# A nanobody against a GST N-terminal domain-containing protein

## The site

A surface that mixes exposed hydrophobic side chains with charges and open loop backbone poses a twofold chemical problem. A binder must cover the nonpolar parts while offering partners to the polar groups it strips of water. The site on this GST N-terminal domain-containing protein was such a surface, and the binder was a 115-residue nanobody. All structures and binding changes described here were computed, and none was observed experimentally.

Target sequence: MSVSSQTTSFSLYHHRSCPFCAYTRSAMKPIDIEVEERDIVRNPAYRSELINGGGRAQVPCLRIESKGKVRWLYESQDIVRYLQRHAAQSADHNQTA

Starting nanobody: QVQLVESGGGLVQAGGSLRLSCAASGFTLDDYNNAWYRQAPGKEREWVAAISGRNRFIKYADSVKGRFTISRDNAKNTVYLQMNSLKPEDTAVYYCYVDGTDQYWGQGTQVTVSA

The predicted pose of the binder on its target:
């Protein structure tokens, strides 16, 4: 997966015992988008980033950075839908909507 | 301040039903992911059912799908696990879990299913 083809960067805040995080990670596999995984249990700095930026330690949470703006998106199915839409827009300018 | 209190466990014959409750105080459940886990003697604690914030997404372990139903009553700040068609293999201590500002666990409630 080529990072250089993306103008938006994605980081998924998660931990290994979270079933919604497991769902999200599995659902992301067929989506052709590079997403950095940030385990908040293994690295306390990621937990601090999540709380300070997103407002709470709830996972999964997707950090979306584009053109210097950062957005924090909670809820596993919303995260998956967002990534699916983003991948579709990036791969195809002729969307049949 | 933050408390999770489980109730509804007990002894039941195979094929029977039980309803577990997890009442929360000190915070509002519907903003957070809620789950039930269970641990049988000599086994690792396993995930059973989960419901994400505001009742949007529900997931079940394959072993309980179709028999167990997780739900949340926001007015009572309580999460439920309705367990139907119980089997001896469902025997375990059941734990309520909330992924809030931190990770919170209840004390557990025993469910015993006799043949």
């Amino acid at each position: 997966m080529s990072v250089s083809s993306q103008t938006t960067s994605f980081s998924l805040y998660h931990h290994r015992s979270c079933p919604f995080c497991a769902y999200t990670r599995s659902a992301m596999k067929p989506i052709d988008i590079e997403v950095e995984e940030r385990d908040i249990v293994r690295n306390p700095a990621y937990r601090s980033e999540l709380i300070n930026g997103g407002g709470r330690a709830q996972v999964p949470c997707l950090r979306i950075e584009s053109k210097g703006k950062v957005r924090w998106l909670y809820e596993s199915q919303d995260i998956v839908r967002y990534l699916q839409r983003h991948a579709a827009q990036s791969a195809d300018h002729n969307q049949t909507a | 301040q933050v408390q999770l209190v489980e109730s509804g466990g007990g002894l039941v014959q195979a094929g029977g039903s039980l309803r577990l409750s997890c009442a929360a105080s000190g915070f509002t459940l519907d903003d957070y992911n809620n789950a039930w886990y269970r641990q049988a003697p000599g086994k690792e604690r396993e995930w059973v059912a989960a419901i994400s914030g505001r009742n949007r997404f529900i997931k079940y372990a394959d072993s309980v799908k179709g028999r167990f139903t997780i739900s949340r009553d926001n007015a009572k700040n309580t999460v439920y696990l309705q367990m139907n068609s119980l089997k001896p293999e469902d025997t375990a201590v059941y734990y309520c879990y909330v992924d809030g500002t931190d990770q919170y666990w209840g004390q557990g409630t025993q469910v015993t299913v006799s043949a």

Residues are numbered sequentially along each chain, without an antibody numbering scheme. In the starting model, the nanobody's N33, W47, A50, S52 and K59 gathered around the target's helical P19 and F20. CDR2 also met target E75, Q77 and D78, while CDR3 reached H15 and R47. Each mutant was made from the best design so far, the current lead, and compared with it.

## The R47 edge and the surroundings of F20

Upon T101->L, the complex was predicted to form less readily. This CDR3 threonine had hydrogen-bonded to target R47 through its backbone, and the mutant could not be placed reliably. Leucine retains that backbone, so the cost may have lain in its bulk or its effect on loop shape.

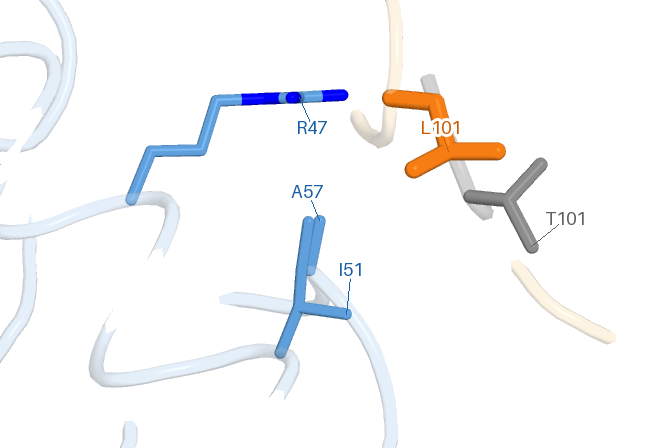
T101->L near target R47, I51 and A57, with the old side chain gray, the new one orange and target residues blue. Throughout, dashed lines are the polar contacts of just the one model drawn; the text counts only contacts that most of the models share.

Following I51->L/G53->N, the target was expected to be bound worse than by the current lead. These CDR2 residues had only grazed target F20 and E75, respectively, and no trustworthy arrangement emerged afterwards. Replacing glycine restricts a turn, but the two mutations were not tested separately.

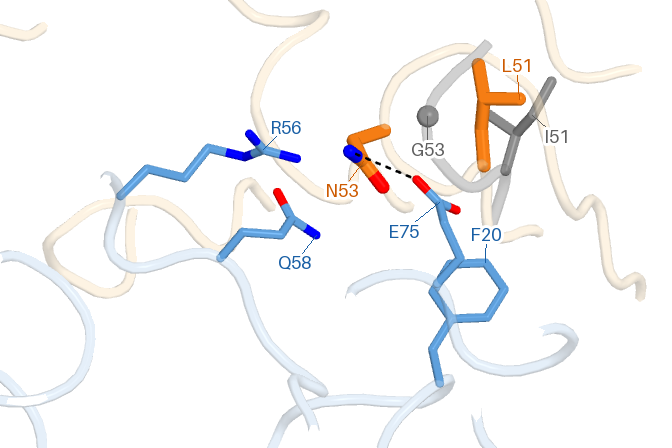
I51->L/G53->N beside target F20, R56, Q58 and E75.

With D31->T/N33->R in CDR1, the modelled complex was less stable. D31 had lightly touched target R56 and Q58, whereas N33 had rested on F20 and hydrogen-bonded to the V59 backbone. The mutant's placement was uncertain. A long, charged arginine may have fitted that space poorly, although the loss of D31 could also have contributed.

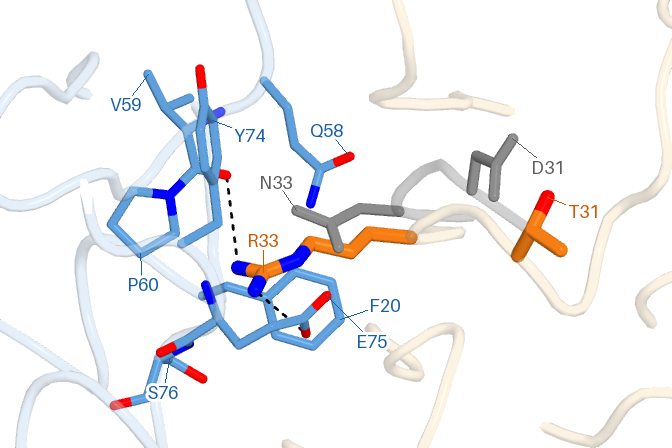
D31->T/N33->R among target F20, Q58, V59 and E75.

The predicted verdict on D102->G was detrimental. The CDR3 aspartate had formed a salt bridge with target R47, and its removal left no dependable model of the complex. Glycine both deletes a charge and loosens the backbone, and either could have mattered.

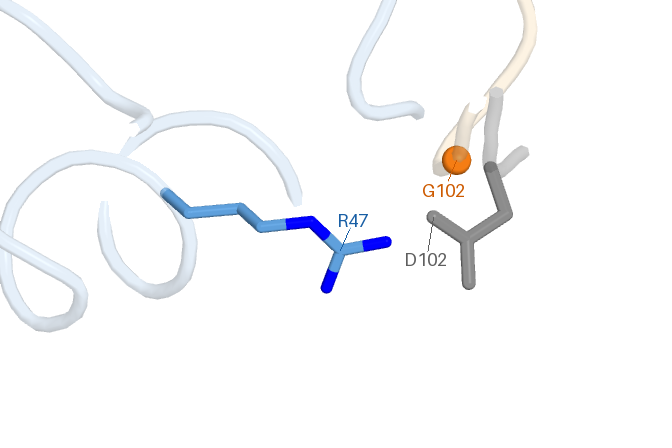
D102->G near target R47, with the mutant laid onto the earlier design's pose.

Carrying F57->L, the nanobody was predicted to be a weaker binder. The CDR2 ring had lain against target E75 and Q77, while the leucine's contacts could not be established. A flat aromatic face probably covered these side chains better than a smaller, branched group.

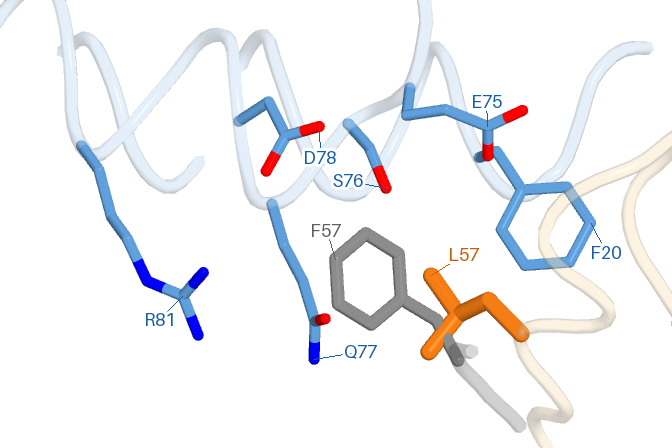
F57->L near target F20, E75, Q77 and D78.

Against the current lead, D31->L/R56->Y lost on predicted affinity. The nanobody's R56, in CDR2, had paired with target D78 while lying near the like-charged R81. Tyrosine would remove attraction and repulsion together, and leucine would take an acid away from the target's own R56. Without a reliable structure, these effects could not be disentangled.

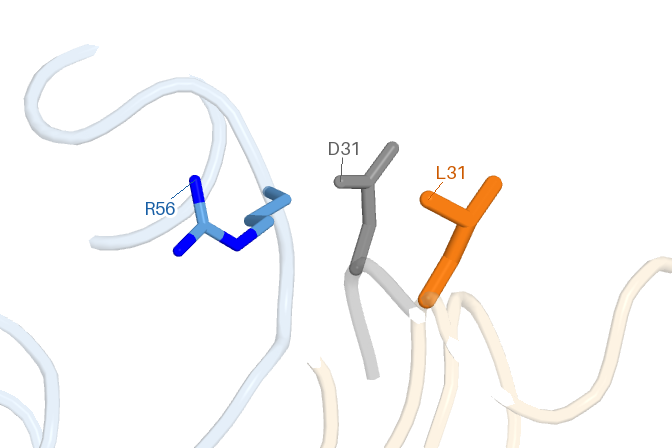
D31->L beside target R56.

## CDR3 and the middle of CDR2

Upon T101->M, the computed complex formed less readily. No credible binding geometry remained in which to look for the backbone bond to target R47. Flexible methionine thus shared leucine's outcome, suggesting that this position preferred a small or polar side chain to a longer hydrophobic one.

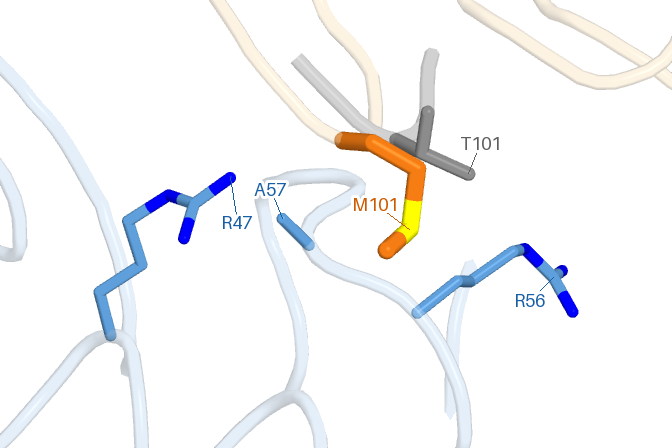
T101->M near target R47, R56 and A57.

After D99->Y, the target was predicted to be held less well. This CDR3 aspartate had made only glancing contact with target H15 and V59, and the mutant did not settle convincingly. A rigid, uncharged ring may have been too bulky for the space beside the target's loops.

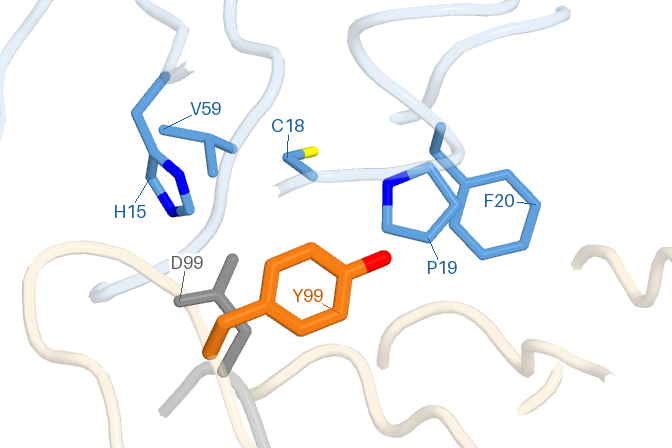
D99->Y among target H15, C18, P19, F20 and V59.

S52->W made the modelled complex less stable. In CDR2, serine had both packed against target F20 and hydrogen-bonded to E75. Tryptophan's position was unresolved, but its large ring system seemed an awkward substitute for a hydroxyl tucked between the two.

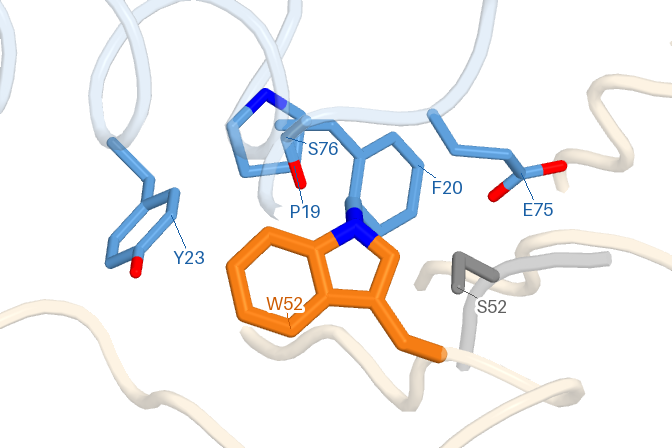
S52->W near target F20, Y23 and E75.

D31->T/S52->Y was judged detrimental to predicted binding, and its interface could not be defined. Tyrosine retained a hydroxyl, but held it much farther out than the serine that had bonded to target E75. Crowding would fit both aromatic substitutions at position 52, though D31->T confounded this one.

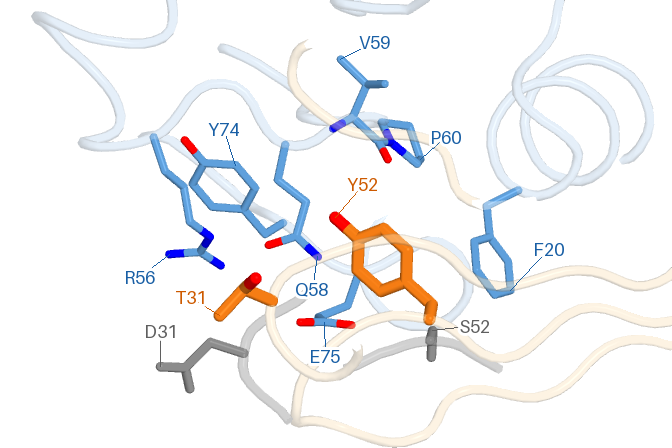
D31->T/S52->Y among target F20, R56, Q58 and E75.

With Y32->V, the nanobody was expected to bind more weakly. This CDR1 tyrosine had no persistent target contact, and the mutant gave no reliable complex, so contacts did not explain the loss. The ring may have supported the shape of its own loop.

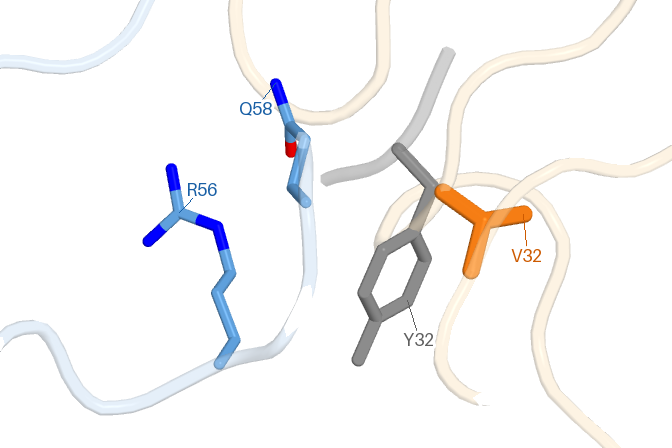
Y32->V near target R56 and Q58.

G100->A fell behind the current lead in predicted affinity. The CDR3 glycine had just brushed target A57, and the alanine mutant's orientation remained doubtful. Since only a methyl group was added, the loop may have needed a backbone conformation that glycine adopts more easily.

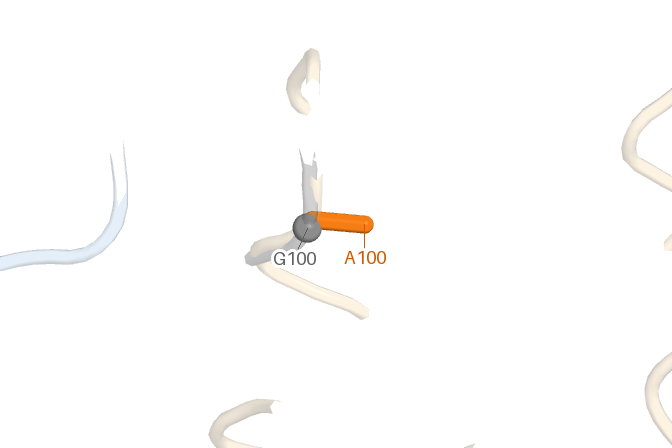
G100->A laid onto the earlier design's pose, with no target residue close enough to be drawn.

## The aromatic positions of CDR1 and CDR2

Upon F57->Y/D102->E, the complex was predicted to form about as readily as before. Y57 preserved the packing on target E75 and Q77 and extended it to D78, with which it also formed a hydrogen bond. E102, despite keeping its charge, lost the salt bridge to R47 and found no steady partner. A gain and a loss may have cancelled, but neither mutation was isolated, and neither was carried forward.

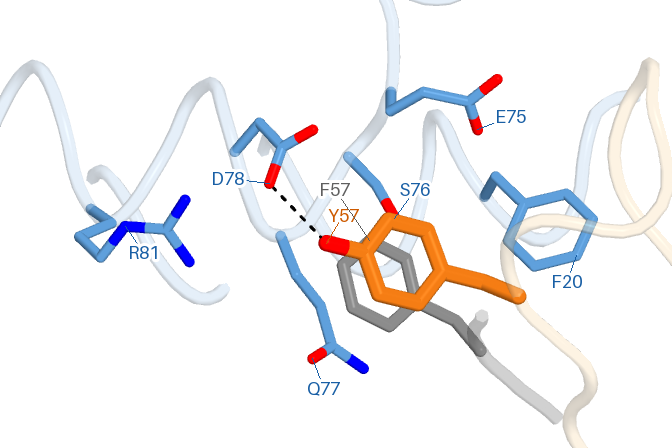
F57->Y near target E75, Q77, D78 and R81.

Following Y32->D/Y97->T, the target was expected to be bound worse. Y32 had lacked a lasting contact, Y97 in CDR3 had only skimmed target H15, and the mutant could not be positioned with confidence. Removing two rings may have disturbed the nanobody's own packing, which would agree with Y32->V.

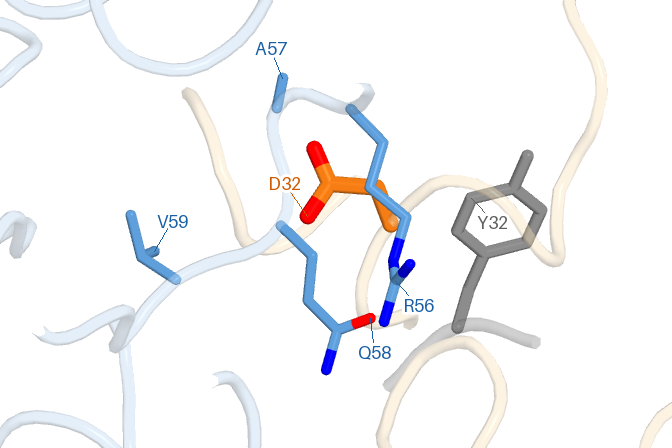
Y32->D near target R56, A57, Q58 and V59.

## The A57–V59 loop and the P19–F20 patch

With N33->Q, the modelled complex was more stable, and this mutant became the current lead. Glutamine kept the packing on target F20 and the hydrogen bond to the V59 backbone, while adding packing and a backbone hydrogen bond with Q58. Elsewhere, the nanobody's F57 left target E75 and gained Y23. One extra methylene apparently gave the neutral amide useful reach, without the length and charge of the arginine tried earlier.

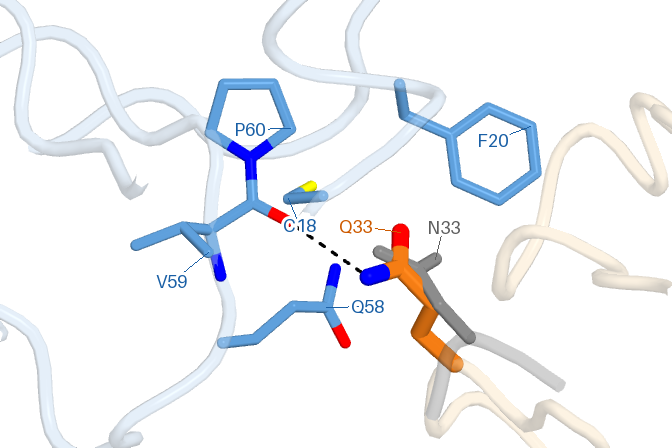
N33->Q among target F20, Q58, V59 and P60.

The predicted verdict on D30->S/F57->L was severely detrimental. D30, in CDR1, had no regular target contact, whereas F57 now rested on target F20, Y23 and Q77. No convincing complex survived the change. Because F57->L had already been unfavorable alone, loss of the ring was the likelier cause, though D30->S could not be excluded.

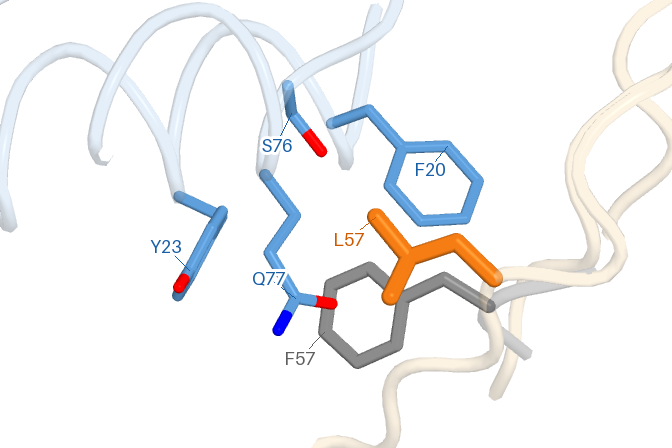
F57->L near target F20, Y23 and Q77.

Carrying D99->E, the nanobody was predicted to be a stronger binder, and it replaced the current lead. Aspartate had by then packed on target Q58. Glutamate covered both A57 and Q58 and hydrogen-bonded to the V59 backbone, while the nanobody's Q33 gained a hydrogen bond to Q58. The longer acid plausibly reached a backbone NH that aspartate could not, while staying slimmer than tyrosine.

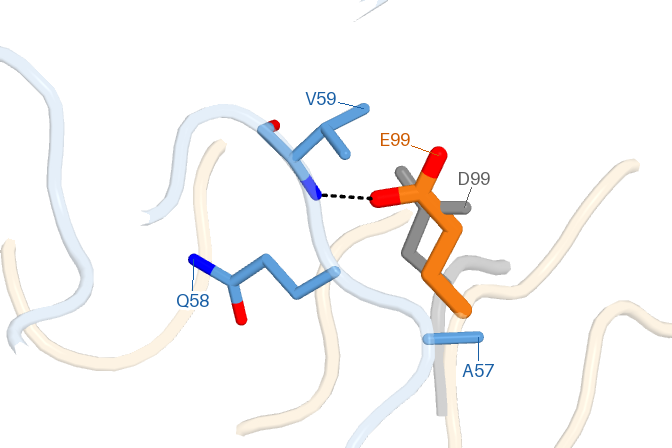
D99->E against target A57, Q58 and V59.

Against the current lead, I51->F/K59->L won on predicted affinity, and both CDR2 mutations were retained. F51, like isoleucine, scarcely reached target F20, and L59 packed on P19 and F20 as lysine had. The nanobody's N55 gained a hydrogen bond to target D78. Leucine may have covered the nonpolar patch without bringing a charge to it, or F51 may have adjusted the loop, but the credit could not be divided.

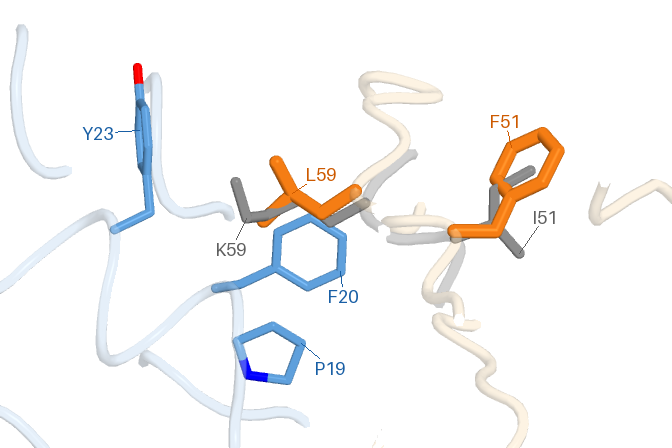
I51->F/K59->L beside target P19, F20 and Y23.

## The assembled interface

The best design combined N33->Q/I51->F/K59->L/D99->E. It was predicted to bind far better than the starting nanobody, although its modelled interface was only moderately certain.

Final nanobody: QVQLVESGGGLVQAGGSLRLSCAASGFTLDDYQNAWYRQAPGKEREWVAAFSGRNRFILYADSVKGRFTISRDNAKNTVYLQMNSLKPEDTAVYYCYVEGTDQYWGQGTQVTVSA

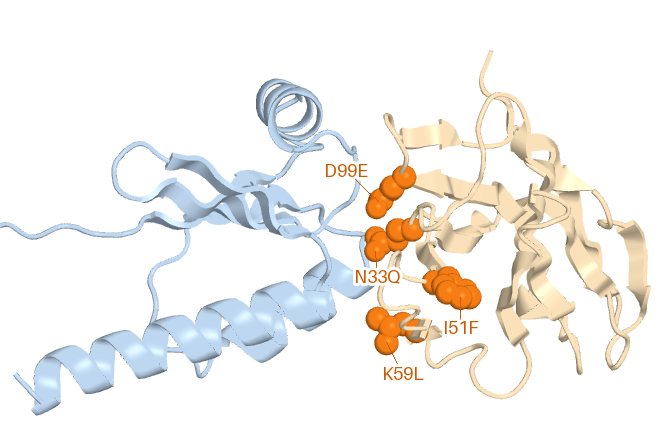
The final complex, with the target pale blue, the nanobody pale orange and side chains that differ from the start as orange spheres.

The predictions favored close coverage of the target's P19–F20 patch, supplied by nanobody W47, A50 and L59, with an aromatic ring at position 57 extending to target Y23 and Q77. Beside this patch, the target's A57–V59 loop favored polar side chains long enough to reach its backbone. Glutamine at position 33 and glutamate at 99 were the individually demonstrated improvements in the models.

Around that core, nanobody S52 and N55 offered compact hydrogen-bonding groups to target E75 and D78, and framework Y37 bonded to the backbone of target S17. Aspartates at 31 and 102 paired with target R56 and R47, respectively. Nanobody Y32 packed on target R56, and G100 bonded backbone to backbone with A57.

The predictions argued against large rings at nanobody positions 52 and 99, longer hydrophobic side chains at 101, leucine at 57, glycine at 102, and replacement of Y32 or G100. What they favored at this site was nonpolar cover over P19 and F20, bordered by polar groups of the right length.